A tryptophan stands out among the small aliphatic side chains on one strand-rich surface of the target, an RCC1 domain-containing protein from Actinomycetes. A 65-residue helical minibinder is modelled against this surface. Every structure and binding effect described here is a computational prediction, not a measurement.

The target sequence, possibly a single domain of the protein, is: MLASSSVLAAGRRHSVARRWGGTVLAAGNTAAAECRVEGWEDVVAVAAGNVHTATNTGRSHTVGLRSDGTVLATGWNGDGQCDVAGWRGITAVAAGWRRTLGLLASGRVLGPV

The starting binder sequence is: MRYTVEGLKKMKTINEKMRFLIAILASLDPDDPESKKKIRELRKELKNDKEMYSFLMATAEILKL

Backbone model:
């Protein structure tokens, strides 16, 4: 069983909610495309990048873990934090300071790219 | 949710601890001196849990913390 699903995640300027059925809604700041989650399906957990300095305000991102162990991401990608398309076998995700981490069942961590 | 050392202490399984810890670590700015203080606090908390200590150090190295 994948990790307990997160229903809500909040960045400093945007919020993300997973709907029953595995679709995702996002609202708030869109300057970095961090809320472009239309078409996401089979999502079981979400995470949101949470940068808090004025110089990083436009550097938010959103991450979704799918039930098949793959990962979706949208938002600012200047540090490669959305480069997750090749990830497989992921059981948990975290997003934060311009970073995305994925946890494998073995305990190994992938990231930031 | 607040991702704190006190919150980590409440996790019961190694999988829960690993998930909680990556959330703590992902939030840390590697250029902020407070991040090094957080890492020292985590090392102290986990010093007697060899598996979690190894996980902490490997993940912090990946993040350049």
């Amino acid at each position: 069983m994948l990790a307990s699903s997160s229903v809500l995640a909040a960045g400093r300027r945007h919020s993300v909610a997973r709907r029953w059925g595995g679709t995702v809604l996002a609202a708030g700041n869109t300057a970095a495309a961090e809320c472009r989650v239309e078409g996401w399906e089979d999502v079981v957990a979400v995470a949101a990048g949470n940068v808090h300095t004025a110089t990083n305000t436009g550097r938010s991102h959103t991450v979704g873990l799918r039930s098949d162990g793959t990962v979706l991401a949208t938002g600012w990608n200047g540090d490669g934090q959305c480069d997750v398309a090749g990830w497989r076998g992921i059981t948990a995700v975290a997003a934060g300071w311009r970073r995305t981490l994925g946890l494998l069942a073995s305990g190994r961590v992938l990231g930031p790219v | 949710m607040r991702y704190t050392v006190e919150g980590l202490k409440k996790m019961k399984t190694i999988n829960e601890k690993m998930r909680f810890l990556i959330a703590i670590l992902a939030s840390l700015d590697p250029d902020d001196p407070e991040s090094k203080k957080k890492i020292r606090e985590l090392r102290k908390e986990l010093k007697n849990d060899k598996e979690m200590y190894s996980f902490l150090m490997a993940t912090a190295e990946i993040l350049k913390l």

The tryptophan, target Trp97, meets binder loop residues Asp29 and Pro30. The binder's second helix lays Met18, Arg19, Ile22 and Ala26 across the target strands, while its fourth presents Phe55, Thr59, Ile62 and Leu63. Each candidate carries substitutions in the binder and is compared with the working design, the best so far, which is initially the starting sequence.

The Ile22→Val + Phe55→Met variant is predicted to reduce affinity. In the working design, Ile22 rests on target Ala94 and Leu101, and Phe55 covers target Leu103, Gly107 and Val109. The candidate cannot be placed reliably, but shortening one side chain and removing the other's ring plausibly weakens both hydrophobic patches.

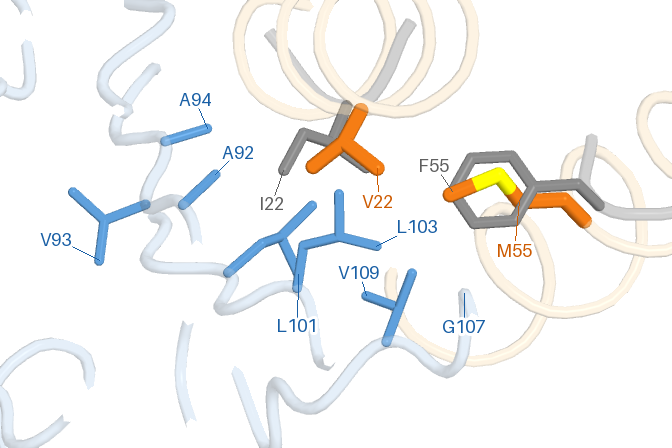
Ile22→Val + Phe55→Met near target Ala94, Leu101, Leu103 and Val109, with old side chains gray, new ones orange and target residues blue. Only one of the repeated predictions is pictured each time, with dashes for its possible hydrogen bonds; the text counts only contacts that most of the models share.

Ala26→Leu + Leu63→Asp is expected to be highly detrimental to binding. Ala26 fits against target Ala94, Ala95 and Leu101, close enough for a main-chain hydrogen bond with Trp97. Leu63 touches target Arg99 and Leu101, and its backbone hydrogen-bonds to that arginine. No dependable complex emerges; leucine may crowd the first site, and aspartate may bring charge too near Leu101.

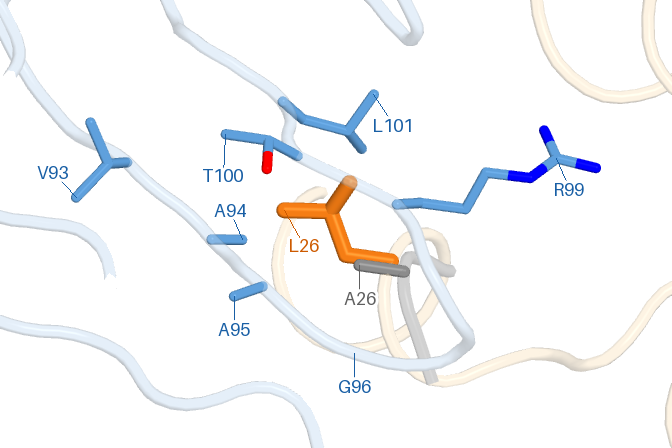
Ala26→Leu, overlaid on the earlier pose, among target Ala94, Ala95, Arg99 and Leu101.

With Asp29→Glu + Leu63→Ala, predicted affinity improves greatly, and this candidate becomes the working design. Glu29 still lies against target Trp97, and Ala63 preserves the leucine's interactions. Elsewhere, the backbones of binder Ala26 and Leu28 gain hydrogen bonds to target Arg99, while Ile22 trades target Leu101 for Val93. A smaller residue at 63 may let the binder settle around the arginine, although neither substitution is tested alone.

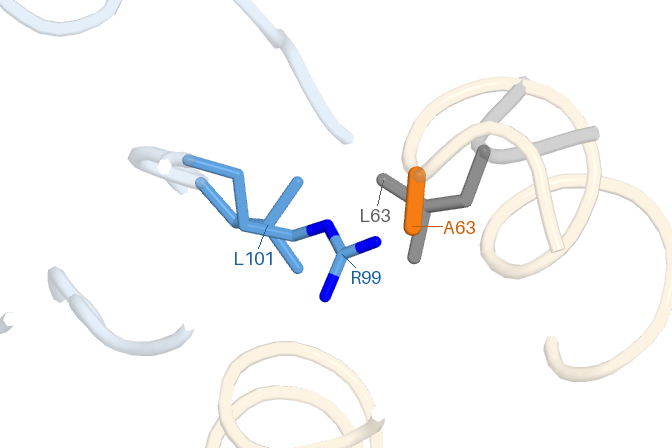
Leu63→Ala beside target Arg99 and Leu101.

Consider Glu29→Asp + Phe55→Asp, which sharply worsens modelled binding and leaves the binder's placement uncertain. The first substitution restores the shorter acid beside target Trp97, possibly undoing part of the preceding gain. The second offers a carboxylate to target Leu103, Gly107 and Val109, a nonpolar patch unlikely to repay the cost of stripping away its water.

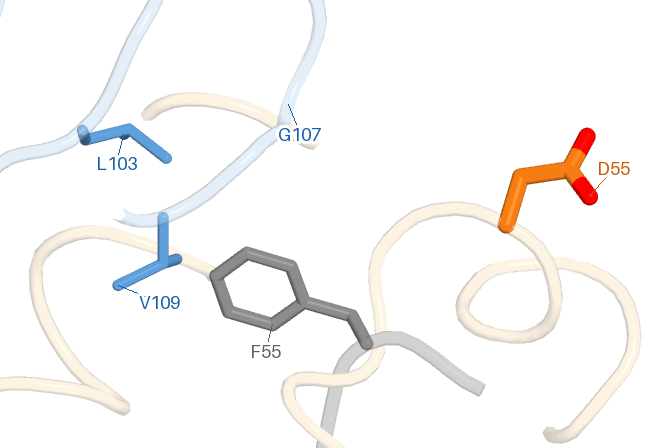
Phe55→Asp, superimposed on the earlier pose, facing target Leu103, Gly107 and Val109.

For Thr59→Phe + Ile62→Asp, computed affinity is far down. Thr59 sits on target Val109, and Ile62 now only grazes target Leu101 and Val109 through Gly111. Without a trustworthy new pose, excess bulk at 59 and charge at 62 both remain possible causes.

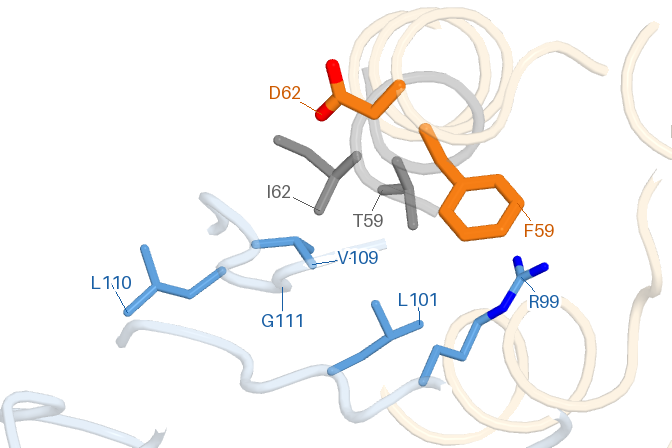
Thr59→Phe + Ile62→Asp near target Leu101, Val109, Leu110 and Gly111.

The Leu28→Phe + Glu29→Lys variant is a strongly affinity-reducing change in the model. Position 28 keeps its backbone bond to target Arg99, and Lys29 retains target Trp97 while also reaching His52. These contacts do not explain the loss, though reversing a charge near Arg99 could be unfavorable.

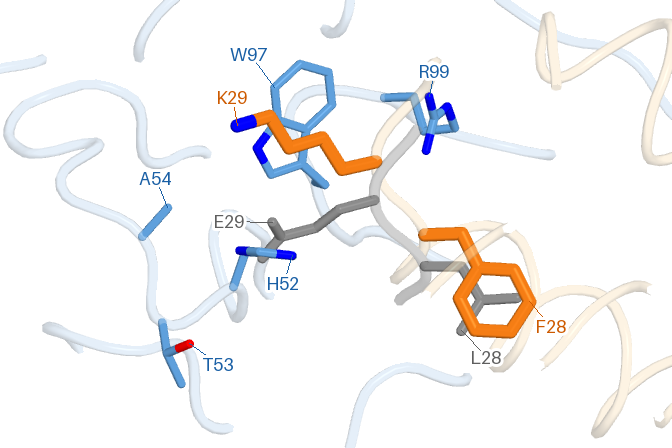
Leu28→Phe + Glu29→Lys with target His52, Trp97 and Arg99.

Phe20→Tyr + Ile62→Val is predicted to benefit binding, and both substitutions enter the working design. Neither aromatic residue at 20 makes lasting contact with the target. Val62, however, settles against target Leu110, which isoleucine only brushed. The smaller branched side chain may fit better, but an indirect contribution from Tyr20 cannot be excluded.

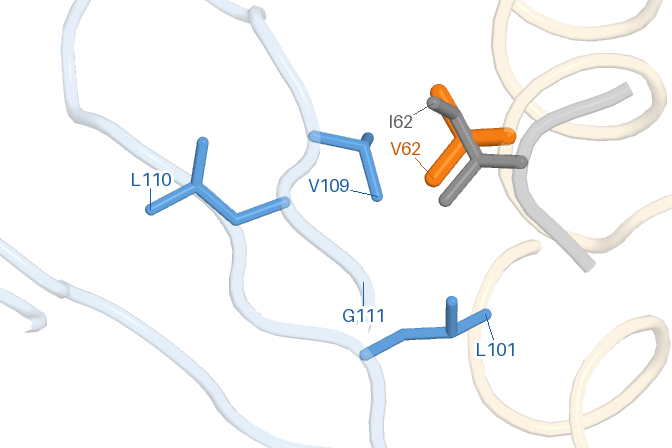
Ile62→Val beside target Leu101, Val109, Leu110 and Gly111.

With Ala23→Lys + Ala60→Leu, expected affinity is greatly diminished. Ala23 skims target Ala94, and lysine adds only a glancing approach to Val93. Position 60 has no stable target contact before or after, yet binder Met18 loses target Gly107. Added bulk may shift the helices, an inference the local contacts cannot confirm.

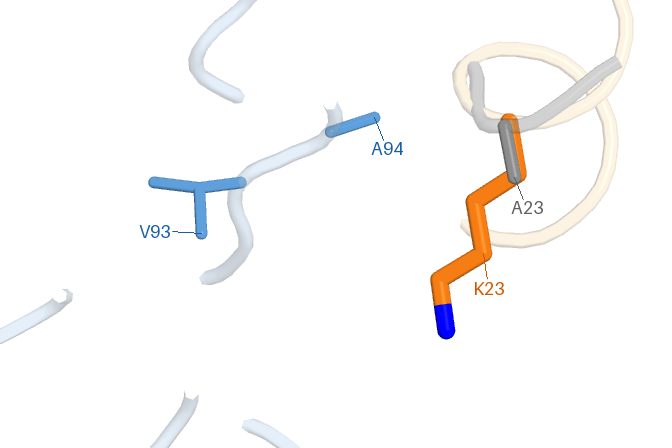
Ala23→Lys next to target Val93 and Ala94.

Consider Glu51→Ile + Val62→Thr, which leaves predicted binding about the same and is not carried forward. Neither residue at 51 engages the target consistently, while Thr62 leans on target Val109 instead of Leu110. Threonine resembles valine in size and branching, so shape may matter more here than strict hydrophobicity.

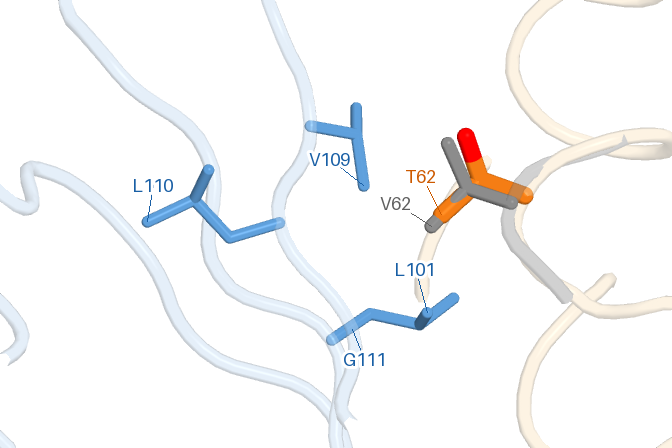
Val62→Thr alongside target Val109 and Leu110.

For Arg19→Lys + Ala23→Lys, computed affinity is essentially flat, and the working design stands. Lys19 keeps target Ala92 but loses Ala3, Lys23 lightly touches target Ser5, Val93 and Ala94, and binder Glu29 gains target His52. Lysine at 23 thus appears tolerable, at least alongside Lys19, which casts suspicion on Leu60 in the earlier pairing.

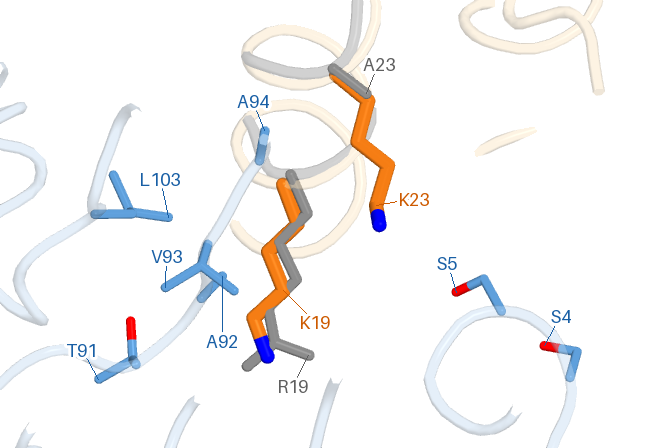
Arg19→Lys + Ala23→Lys near target Ser5, Ala92, Val93 and Ala94.

The Asn15→Pro + Ala23→Lys variant is predicted to reduce affinity severely, with no well-defined complex. Asn15 has no persistent target partner, and Ala23 scarcely reaches target Ala94. Since Lys23 can be tolerated, proline is the likelier cause: its constrained backbone and missing amide hydrogen may disturb the second helix.

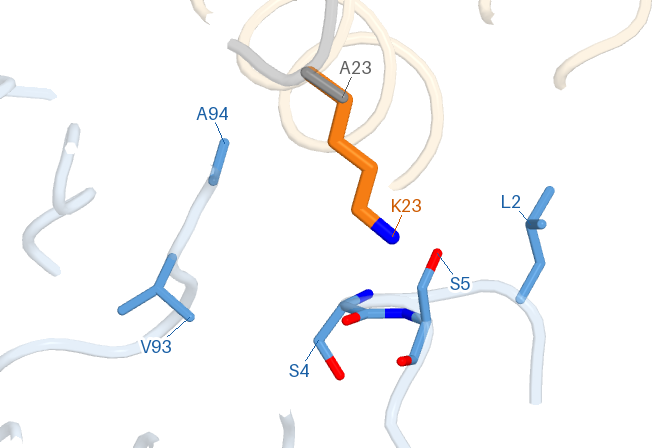
Ala23→Lys, laid over the earlier pose, near target Ser5, Val93 and Ala94.

Ile22→Phe + Ala63→Glu is expected to be very damaging to binding. Ile22 lies along target Ala92, Val93 and Ala94, while Ala63 nestles against target Arg99 and Leu101. The new arrangement is unresolved, but both replacements are larger and could hold the binder off the strands, outweighing any attraction between glutamate and arginine.

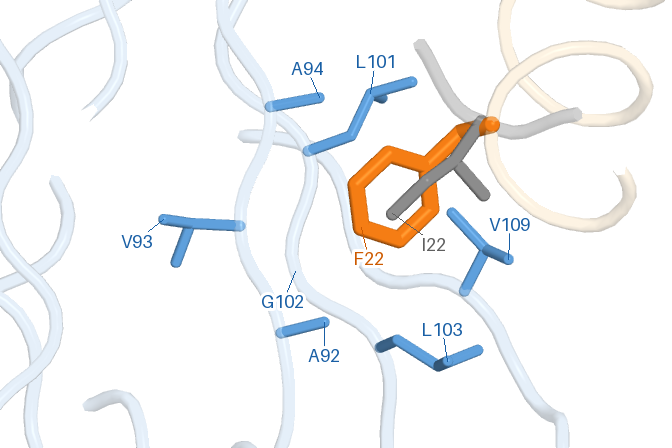
Ile22→Phe among target Ala92, Val93, Ala94 and Leu101.

With Arg19→Tyr + Glu29→His, modelled affinity falls far below that of the working design. Tyr19 keeps target Ala3 and Ala92 and adds Ser4 and Leu103, while His29 stays on target Trp97. The contacts offer no explanation; the removal of two charged side chains may matter more than the added packing.

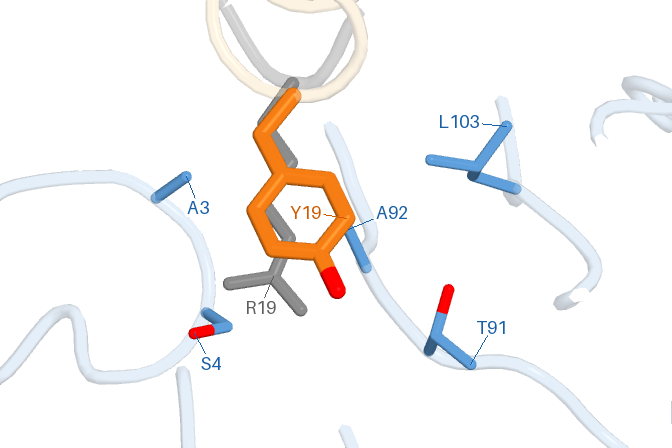
Arg19→Tyr with target Ala3, Ser4, Ala92 and Leu103.

Consider Leu28→Ala + Phe55→Val, which greatly weakens predicted binding. Ala28 preserves the backbone bond to target Arg99, but Val55 hardly reaches target Leu103, Gly107 and Val109, and binder Met18 also loses Gly107. Valine seems too short to replace the ring, consistent with the losses in the other candidates lacking Phe55, though Ala28 may contribute.

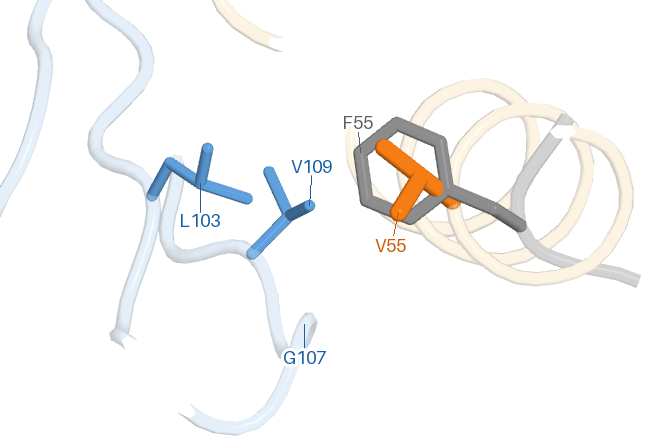
Phe55→Val facing target Leu103, Gly107 and Val109.

For Leu28→Ile + Val62→Tyr, computed affinity drops steeply, and no reliable binding mode is found. Branching near the backbone could strain the loop where Leu28 bonds to target Arg99, and tyrosine may be too large for valine's place against target Leu110.

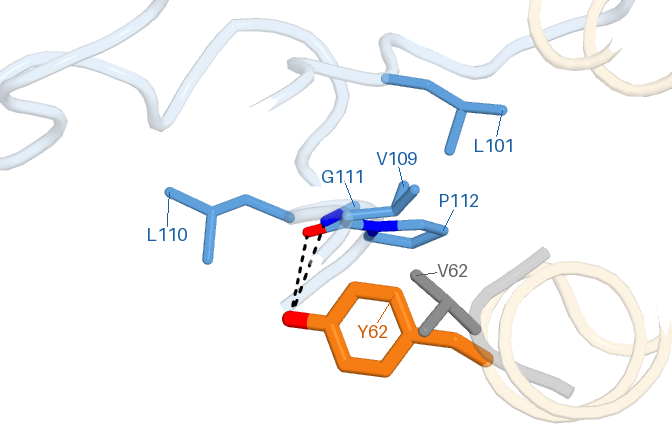
Val62→Tyr near target Val109, Leu110, Gly111 and Pro112.

The Ala23→Glu + Glu29→Lys variant is modelled as strongly affinity-reducing. It puts an acid where alanine grazed target Ala94 and reverses the charge beside target Trp97. Its own contacts are uncertain, but both Lys29 candidates fare badly, as repulsion from target Arg99 might explain.

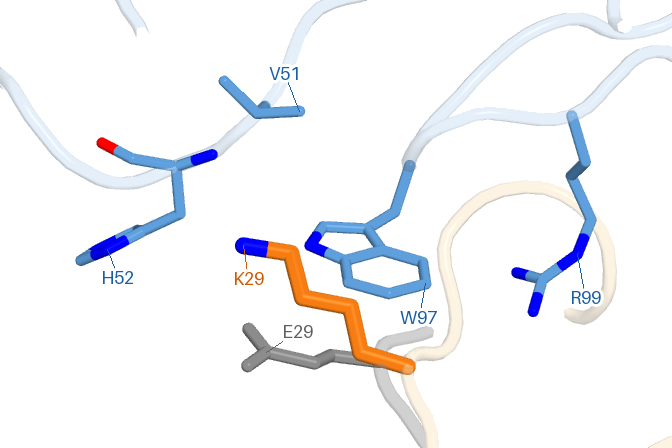
Glu29→Lys, mapped onto the earlier pose, with target His52, Trp97 and Arg99.

Arg19→Asn + Glu29→Ser is predicted to be deeply detrimental to binding. The model gives no firm placement, and the shorter, neutral side chains may fail to reach target Ala3 and Ala92 from position 19, or target Trp97 from position 29.

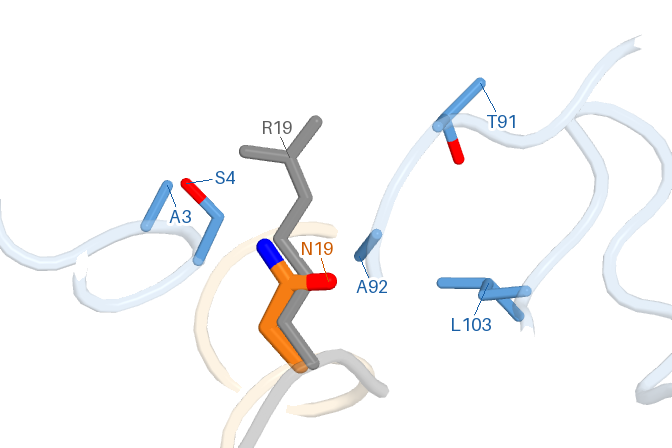
Arg19→Asn, overlaid on the earlier pose, near target Ala3, Ser4 and Ala92.

The best design overall carries Phe20→Tyr + Asp29→Glu + Ile62→Val + Leu63→Ala. Its interface is modelled with confidence, and its predicted binding is far better than that of the starting binder.

Its sequence is: MRYTVEGLKKMKTINEKMRYLIAILASLEPDDPESKKKIRELRKELKNDKEMYSFLMATAEVAKL

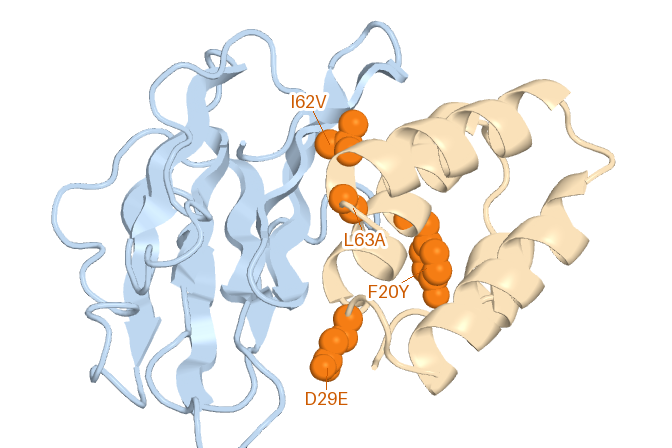
The whole final complex, with the target pale blue, the binder pale orange and the side chains that differ from the start as orange spheres.

Against this target, the predictions favor a binder whose backbone approaches closely. Target Arg99 hydrogen-bonds to the main chain of binder Leu25, Ala26, Leu28 and Ala63, an arrangement apparently suited to alanine at 26 and 63. Around it, binder Ile22 lies along target Ala92 to Ala94, the Phe55 ring covers target Leu103, Gly107 and Val109, and Glu29 and Pro30 meet target Trp97. Binder Met18 and Thr59 add packing, and Lys64 bonds to the backbone of target Val113. A compact branched residue, valine or threonine, is favored at 62, and a long basic one at 19.

Because the substitutions come in pairs, individual preferences remain inferences. The predictions nevertheless argue against extra bulk at binder positions 22, 26, 59, 60 and 62, acids at 55, 62 and 63, proline at 15, and giving up Leu28, Glu29 or Phe55. They favor small side chains where the two proteins come closest, with an aromatic ring reserved for the nonpolar patch around target Gly107.